# Nanobody interface with a BPSL0067 family protein

The target was a BPSL0067 family protein from Oxalobacteraceae, or possibly one domain of it. Its binding site combined helix, strand and loop residues.

Target sequence: MPYTAKKNFTEQAKIFGNGQCVALVRELTGAPASSTWREGDKLVDLLEINAPIAAGTAIATFFDGRYPNWPHGNHAAIFLRWVSNGIEVFHQWKGKAPHRRVLYFGRSQAQTFLRAEHYSVVK

Starting nanobody (VHH): QLQLVESGGGLVQAGGSMRLSCAASRNIDDMVAGWHRQAPGKQRELVAKIFFIFPKYADSVKGRFTISRDNTKNTVYLQMNSLKVEDTAVYYCAADDLNRGIEYWGQGTQVTVSS

Folding the sequences together gives this model.
Amino acid sequence: MPYTAKKNFTEQAKIFGNGQCVALVRELTGAPASSTWREGDKLVDLLEINAPIAAGTAIATFFDGRYPNWPHGNHAAIFLRWVSNGIEVFHQWKGKAPHRRVLYFGRSQAQTFLRAEHYSVVK
Amino acid sequence: QLQLVESGGGLVQAGGSMRLSCAASRNIDDMVAGWHRQAPGKQRELVAKIFFIFPKYADSVKGRFTISRDNTKNTVYLQMNSLKVEDTAVYYCAADDLNRGIEYWGQGTQVTVSS
Repeated sequence: MPYTAKKNFTEQAKIFGNGQCVALVRELTGAPASSTWREGDKLVDLLEINAPIAAGTAIATFFDGRYPNWPHGNHAAIFLRWVSNGIEVFHQWKGKAPHRRVLYFGRSQAQTFLRAEHYSVVK
Repeated sequence: QLQLVESGGGLVQAGGSMRLSCAASRNIDDMVAGWHRQAPGKQRELVAKIFFIFPKYADSVKGRFTISRDNTKNTVYLQMNSLKVEDTAVYYCAADDLNRGIEYWGQGTQVTVSS
């Protein structure tokens, strides 16, 4: 089952937990520790079959079906909606308060965590 | 509300080309835009669809048809080349709003390919 945030979660101005991306996702969605996460549907596969995805769904980059504990290069966020050239997410990271951001498709030169095609639903 | 209006259909000889246009009444850039067709006595089938710059085509039209979009005009195009008699159908524009789970359809435009 996907982990889904409660309504109006983007109106909160506070920093979540220790300020890292996983802390925001866990606090808003109730998802367990990221060491237990498994890769659900890839967002590009959902798009391929026109399958809906709920606003508030926890998403992340995965390596071999698992969320790695790397110092950088991996990321977790809350899916908000499809936009014209990617997805809009709600996230934070150390040193950056919670905010909305567009992650783009088709940016082959961008790092993995900035590219929408590398995200999957957390399950 | 969203309205989709197809244009550009008509009669064309086999081997010829035709371009269909689909004008949307508002921005559909965040939707999956597509073309479907229904030939007499057949079920409606997907011809092509596009999200952002990523098209997908039915096998029967690959290499002959090209879907594209102009976001500044809220318009989706289907360029049809090397037309065959079996391409004769009513062509429908569709927009699939995955954020809301709503599918929008146009009224259709007739394409007739004569031998």

On the target, Val44, Leu47, Trp82 and Phe105 offered hydrophobic surface, while Glu48, Asn50, Ser84 and Asn85 offered polar groups. Numbering is sequential along each chain and follows no antibody scheme.

All structures and effects came from comparing computed models, and none was measured. Each round edited the parent, meaning the best nanobody up to that point.

## CDR1 and the hydrophobic contacts

Round 1 changed Met31 to Glu, and predicted affinity decreased sharply. Neither side chain touched the target consistently, but the binder's Phe51 lost contact with target Trp82. Methionine may have supported the loop's shape in a way a charged residue could not.

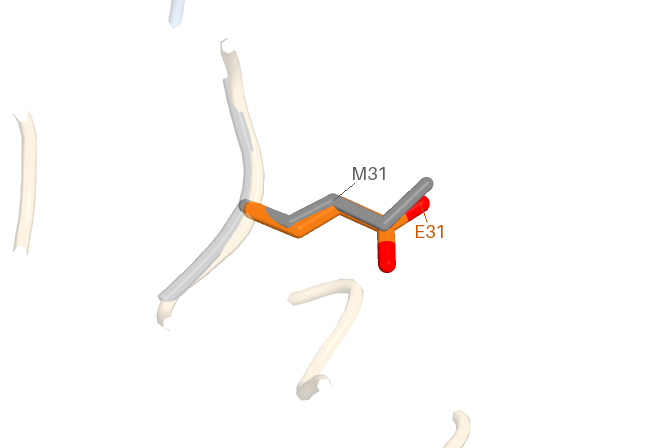
Met31 to Glu, with the old side chain gray and the new one orange; target residues, blue in other close-ups, are too distant to appear. Only one of the repeated predictions is pictured each time, with dashes for its possible hydrogen bonds; the text follows the consensus of the predictions, so the two can differ.

In round 2, Asp29 to Ile had a negative predicted effect. Both residues rested against target Ser84, so the contacts did not explain the loss.

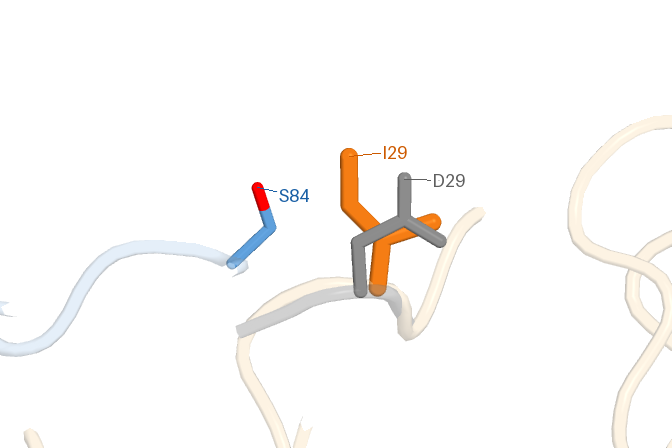
Asp29 to Ile beside target Ser84.

Round 3 combined Asp30 to Tyr, Phe51 to Ile and Leu98 to Asp, and predicted affinity decreased. The nanobody bound in a different orientation. Residue 30 left target Val83 for Asn85, Tyr104 and Arg107. Residue 51 kept target Leu47 but traded Trp82 and Phe105 for Asn85, and residue 98 moved from target Asn50 and Trp82 to Ser84. Reduced hydrophobic cover of Trp82 may have prompted the shift.

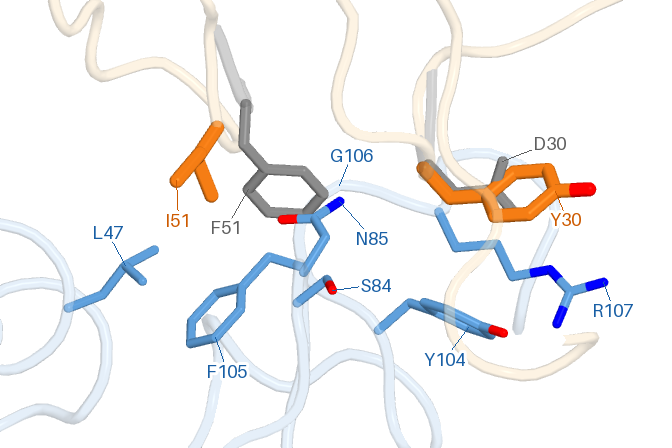
Asp30 to Tyr and Phe51 to Ile near target Leu47, Asn85, Tyr104 and Arg107, with the old binder overlaid on the new pose.

Round 4 paired Asp29 to Asn with Asp30 to Ser, and the predicted effect was positive. Asn29 only grazed target Ser84, Ser30 still lay against target Val83, and the binder's Phe51 lost its contact with target Trp82. These contacts gave no clear reason for the gain, although a neutral residue may cost less to shield from water beside Val83. Both edits entered the parent.

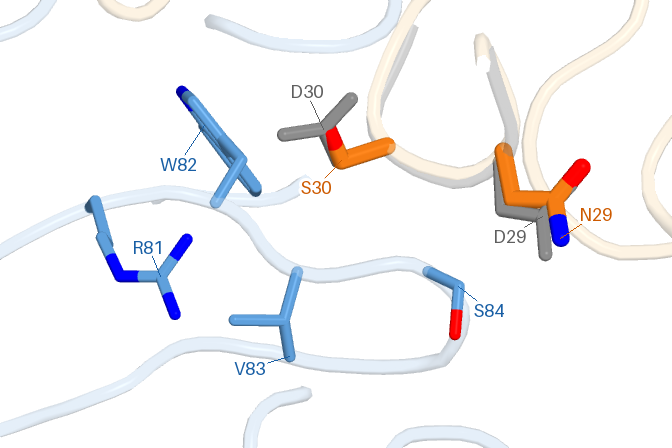
Asp29 to Asn and Asp30 to Ser near target Val83 and Ser84.

## CDR2 and the neighbouring loops

With Phe52 to Ser in round 5, predicted affinity increased. The phenylalanine had lain against target Asn85 and Phe105, whereas serine stayed on Asn85 and hydrogen-bonded to it. The binder's Ile53 now reached target Phe105, Phe54 reached target Val44, and Phe51 regained target Trp82. The small hydroxyl side chain probably suited the asparagine's amide and let its hydrophobic neighbours settle closer. Ser52 was kept.

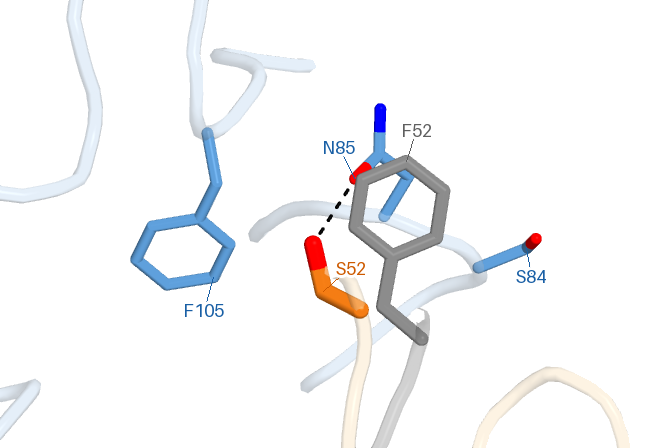
Phe52 to Ser among target Ser84, Asn85 and Phe105.

Round 6 brought Asn29 to Asp, Pro55 to Thr and Gly101 to Lys, with a positive predicted effect. The restored Asp29 sat more fully against target Ser84, and Lys101 added a contact with target Pro52. Residue 55 had no lasting target contact in either form. No single edit could be credited, and all three were carried forward.

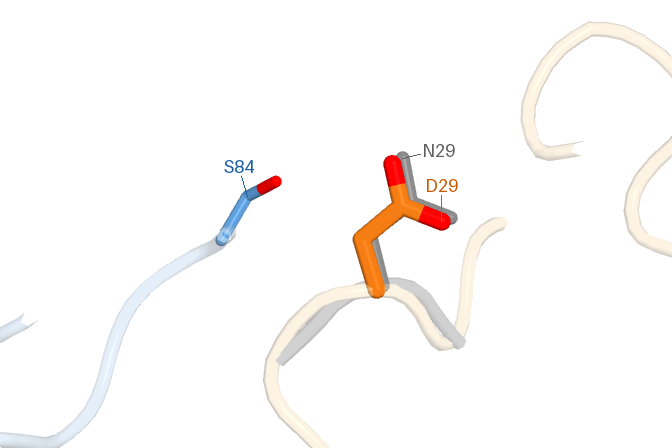
Asn29 to Asp beside target Ser84.

Predicted affinity decreased steeply with Lys49 to Thr in round 7. Lysine had hydrogen-bonded to target Asn50 and the backbone of Glu48, and threonine was presumably too short to reach either. The binder's Lys56 took up a bond to that backbone but lost its packing and salt bridge with Glu48.

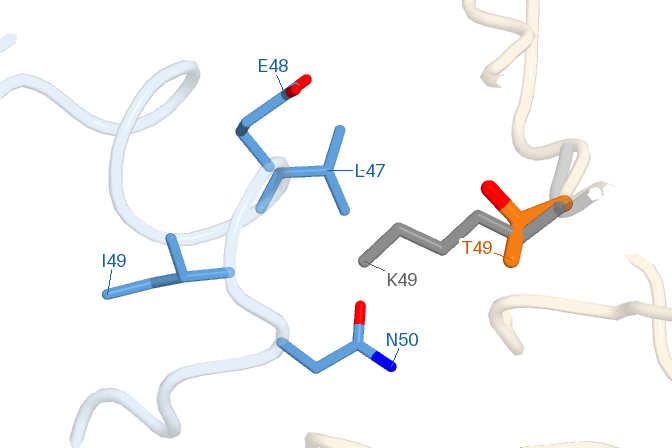
Lys49 to Thr near target Glu48 and Asn50.

Round 8 joined Lys49 to Met with Asn99 to Trp, and the predicted effect was strongly negative. The variant could not be placed reliably on the target. Methionine lacked the amine behind Lys49's hydrogen bonds, and bulky tryptophan replaced a residue that had touched target Arg81 and bonded to the Trp82 backbone. Either edit could have been responsible.

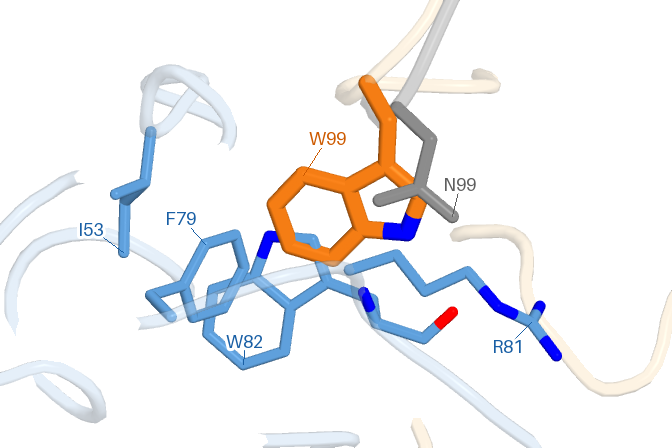
Asn99 to Trp near target Arg81 and Trp82, with the variant overlaid on the parent's pose.

## CDR3 and the surface around target Asn50

Round 9, Lys101 to Arg with Glu103 to Arg, left predicted affinity about the same. Arg101 met target Pro52 as lysine had, and residue 103 stayed clear of the target. This edge of the interface seemed to tolerate extra positive charge, but the parent was retained.

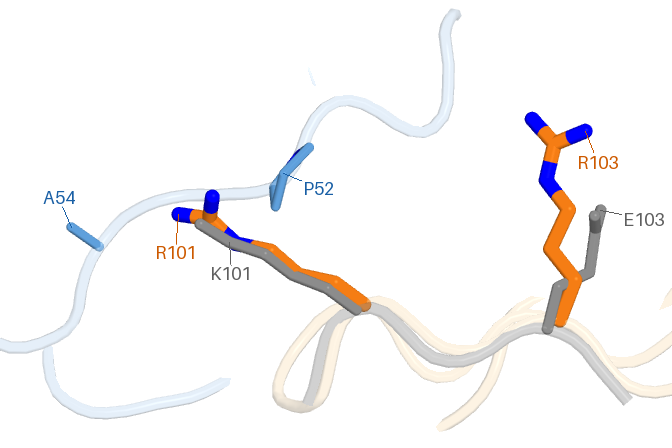
Lys101 to Arg and Glu103 to Arg, with target Pro52 and Ala54.

In round 10, Asn99 to Tyr alone caused a large decrease in predicted affinity. No dependable binding geometry emerged. Asparagine had fitted against target Arg81 and Trp82 while bonding to the latter's backbone, an arrangement that a large ring probably could not reproduce.

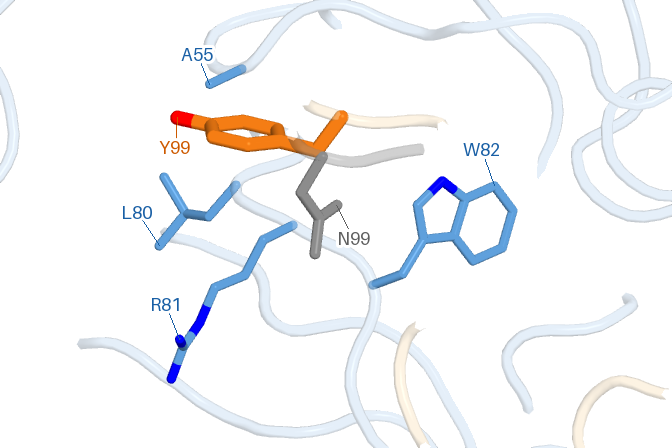
Asn99 to Tyr near target Leu80, Arg81 and Trp82.

Round 11 changed Phe54 to Gln and Asp96 to Gly, with a strongly negative predicted effect. Gln54 still touched target Val44 and Phe105 but no longer Leu47. Gly96 lost the hydrogen bond to target Asn50, and the binder's Val32 also lost hold of that residue. New contacts from Lys49 to target Glu48 and the Leu47 backbone evidently did not compensate. The hydrophobic and polar losses could not be weighed separately.

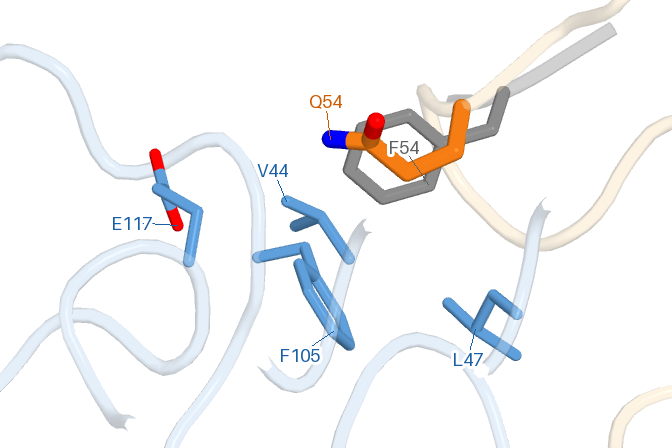
Phe54 to Gln among target Val44, Leu47 and Phe105.

Asp29 to Lys and Lys49 to Leu, in round 12, greatly decreased predicted affinity. The modelled complex was too uncertain for contacts to be read. Leucine could not supply Lys49's hydrogen bonds to target Glu48 and Asn50, which fitted round 7, though the charge reversal beside target Ser84 may have contributed.

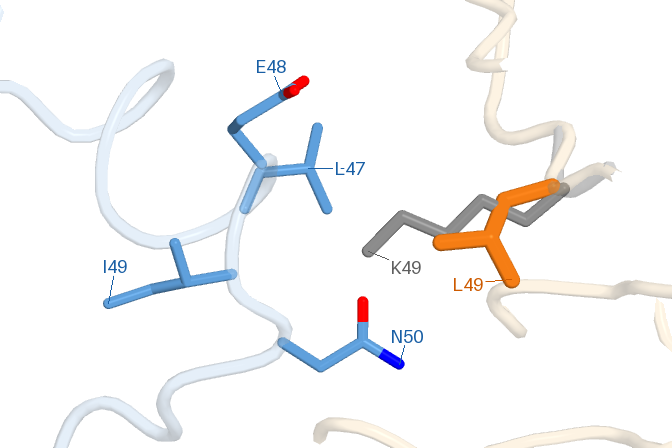
Lys49 to Leu near target Glu48 and Asn50, with the variant overlaid on the parent's pose.

Round 13 combined Asp29 to Gly, Lys101 to Gly and Glu103 to Ile, and the predicted effect was roughly neutral. Gly29 only brushed target Val83, Ser84 and Asn85, Gly101 gave up target Pro52, and residue 103 again had no stable partner. The binder's Lys56 lost its packing on target Glu48 but kept the salt bridge. The contacts at positions 29 and 101 thus appeared dispensable. The parent stayed unchanged.

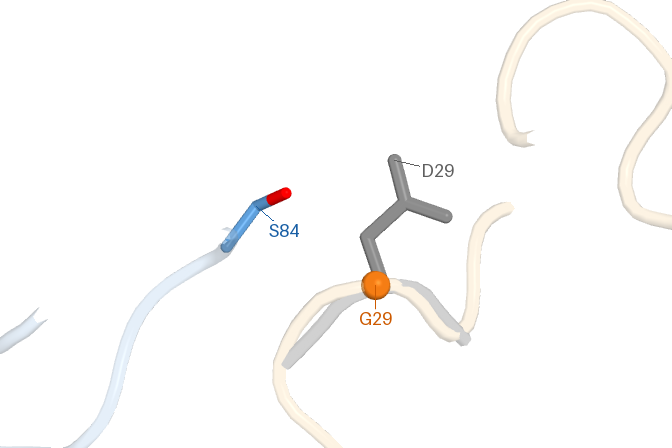
Asp29 to Gly beside target Ser84.

In round 14, Asp96 to Lys decreased predicted affinity. The hydrogen bond to target Asn50 gave way to a faint contact, and the binder's Val32 again came off Asn50. A short carboxylate can accept a hydrogen bond from that amide, which probably explained its advantage over lysine.

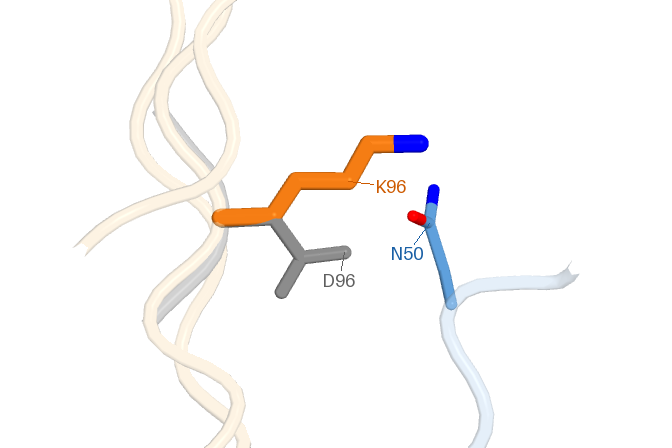
Asp96 to Lys beside target Asn50.

Round 15 introduced Val32 to Phe, Lys49 to Ser and Leu98 to Asn, and predicted affinity decreased sharply. No trustworthy placement was found. All three original residues had contacted target Asn50, so changing their size and polarity together may have dismantled the fit around it.

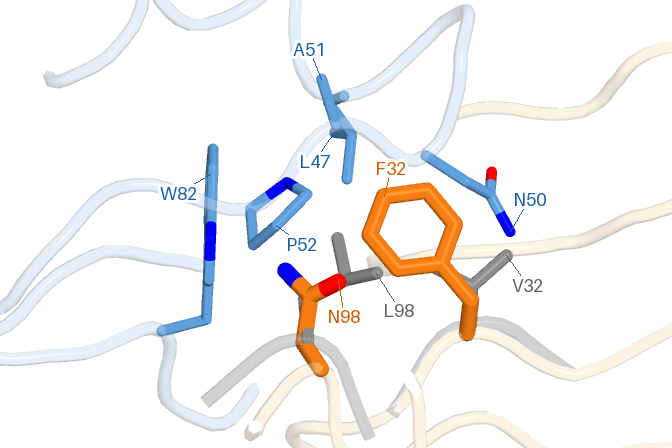
Leu98 to Asn and Val32 to Phe near target Asn50 and Trp82, with the variant overlaid on the parent's pose.

For Ser30 to Arg, Asp96 to Gly and Leu98 to Tyr in round 16, the predicted effect was strongly negative. The binding mode was again unresolved. Glycine removed the side chain that had bonded to target Asn50, and the larger residues may have crowded target Val83 and Trp82, but their separate effects were unknown.

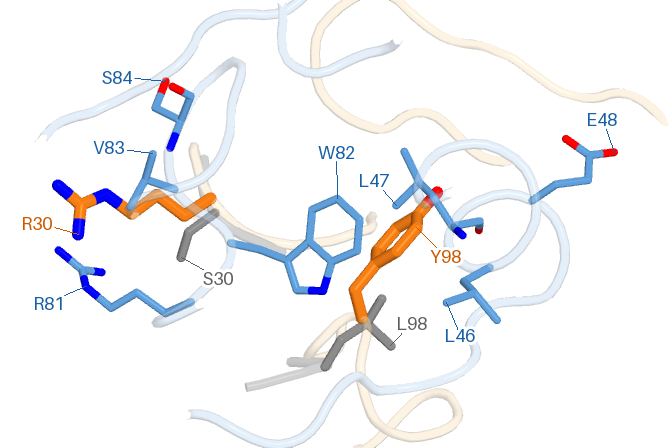
Leu98 to Tyr and Ser30 to Arg near target Leu47, Trp82 and Val83, with the variant overlaid on the parent's pose.

Round 17 changed only Leu98 to Glu, and predicted affinity decreased greatly. Glutamate kept the contact with target Asn50 but lost Trp82. The binder's Val32 and Lys49 also lost their interactions with Asn50, and Phe54 left target Leu47. Leucine's nonpolar fit against the tryptophan ring therefore seemed to steady much of the interface.

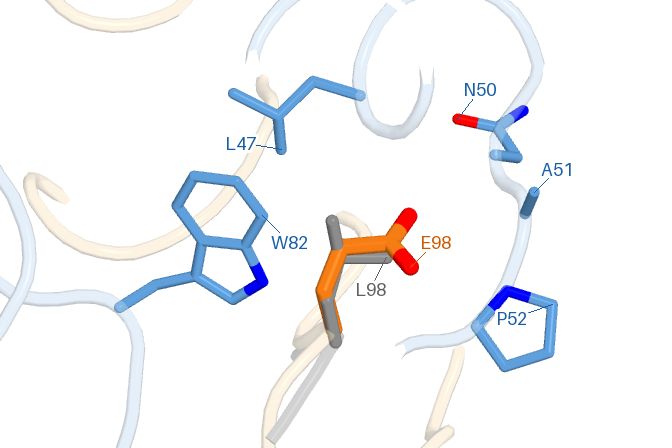
Leu98 to Glu among target Leu47, Asn50 and Trp82.

## The whole interface

The best design was the parent established in round 6.

Final sequence: QLQLVESGGGLVQAGGSMRLSCAASRNIDSMVAGWHRQAPGKQRELVAKIFSIFTKYADSVKGRFTISRDNTKNTVYLQMNSLKVEDTAVYYCAADDLNRKIEYWGQGTQVTVSS

It differed from the start by Asp30 to Ser, Phe52 to Ser, Pro55 to Thr and Gly101 to Lys. Its predicted affinity was far higher, and its interface was modelled with confidence.

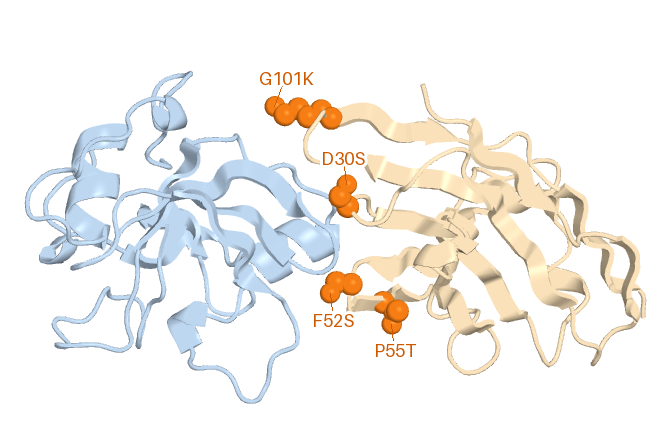
The final complex, with the target pale blue, the binder pale orange and the side chains that differ from the start shown as orange spheres.

The predictions favored a binder that surrounded target Asn50, with hydrogen bonds from Lys49 and Asp96 and nonpolar contact from Val32 and Leu98. Nearby, the binder's Lys56 paired with target Glu48. Hydrophobic side chains at binder positions 51, 53, 54 and 98 covered target Val44, Leu47, Trp82 and Phe105. Compact polar residues were preferred at position 52, where serine bonded to target Asn85, and at 99, where asparagine bonded to the target's Trp82 backbone.

Binder positions 29, 101 and 103 allowed more variety, apart from isoleucine at 29. The clearest changes to avoid, according to the predictions, were shortening Lys49, reversing the charge of Asp96, placing glutamate at 31 or 98, and putting an aromatic ring at 52 or 99.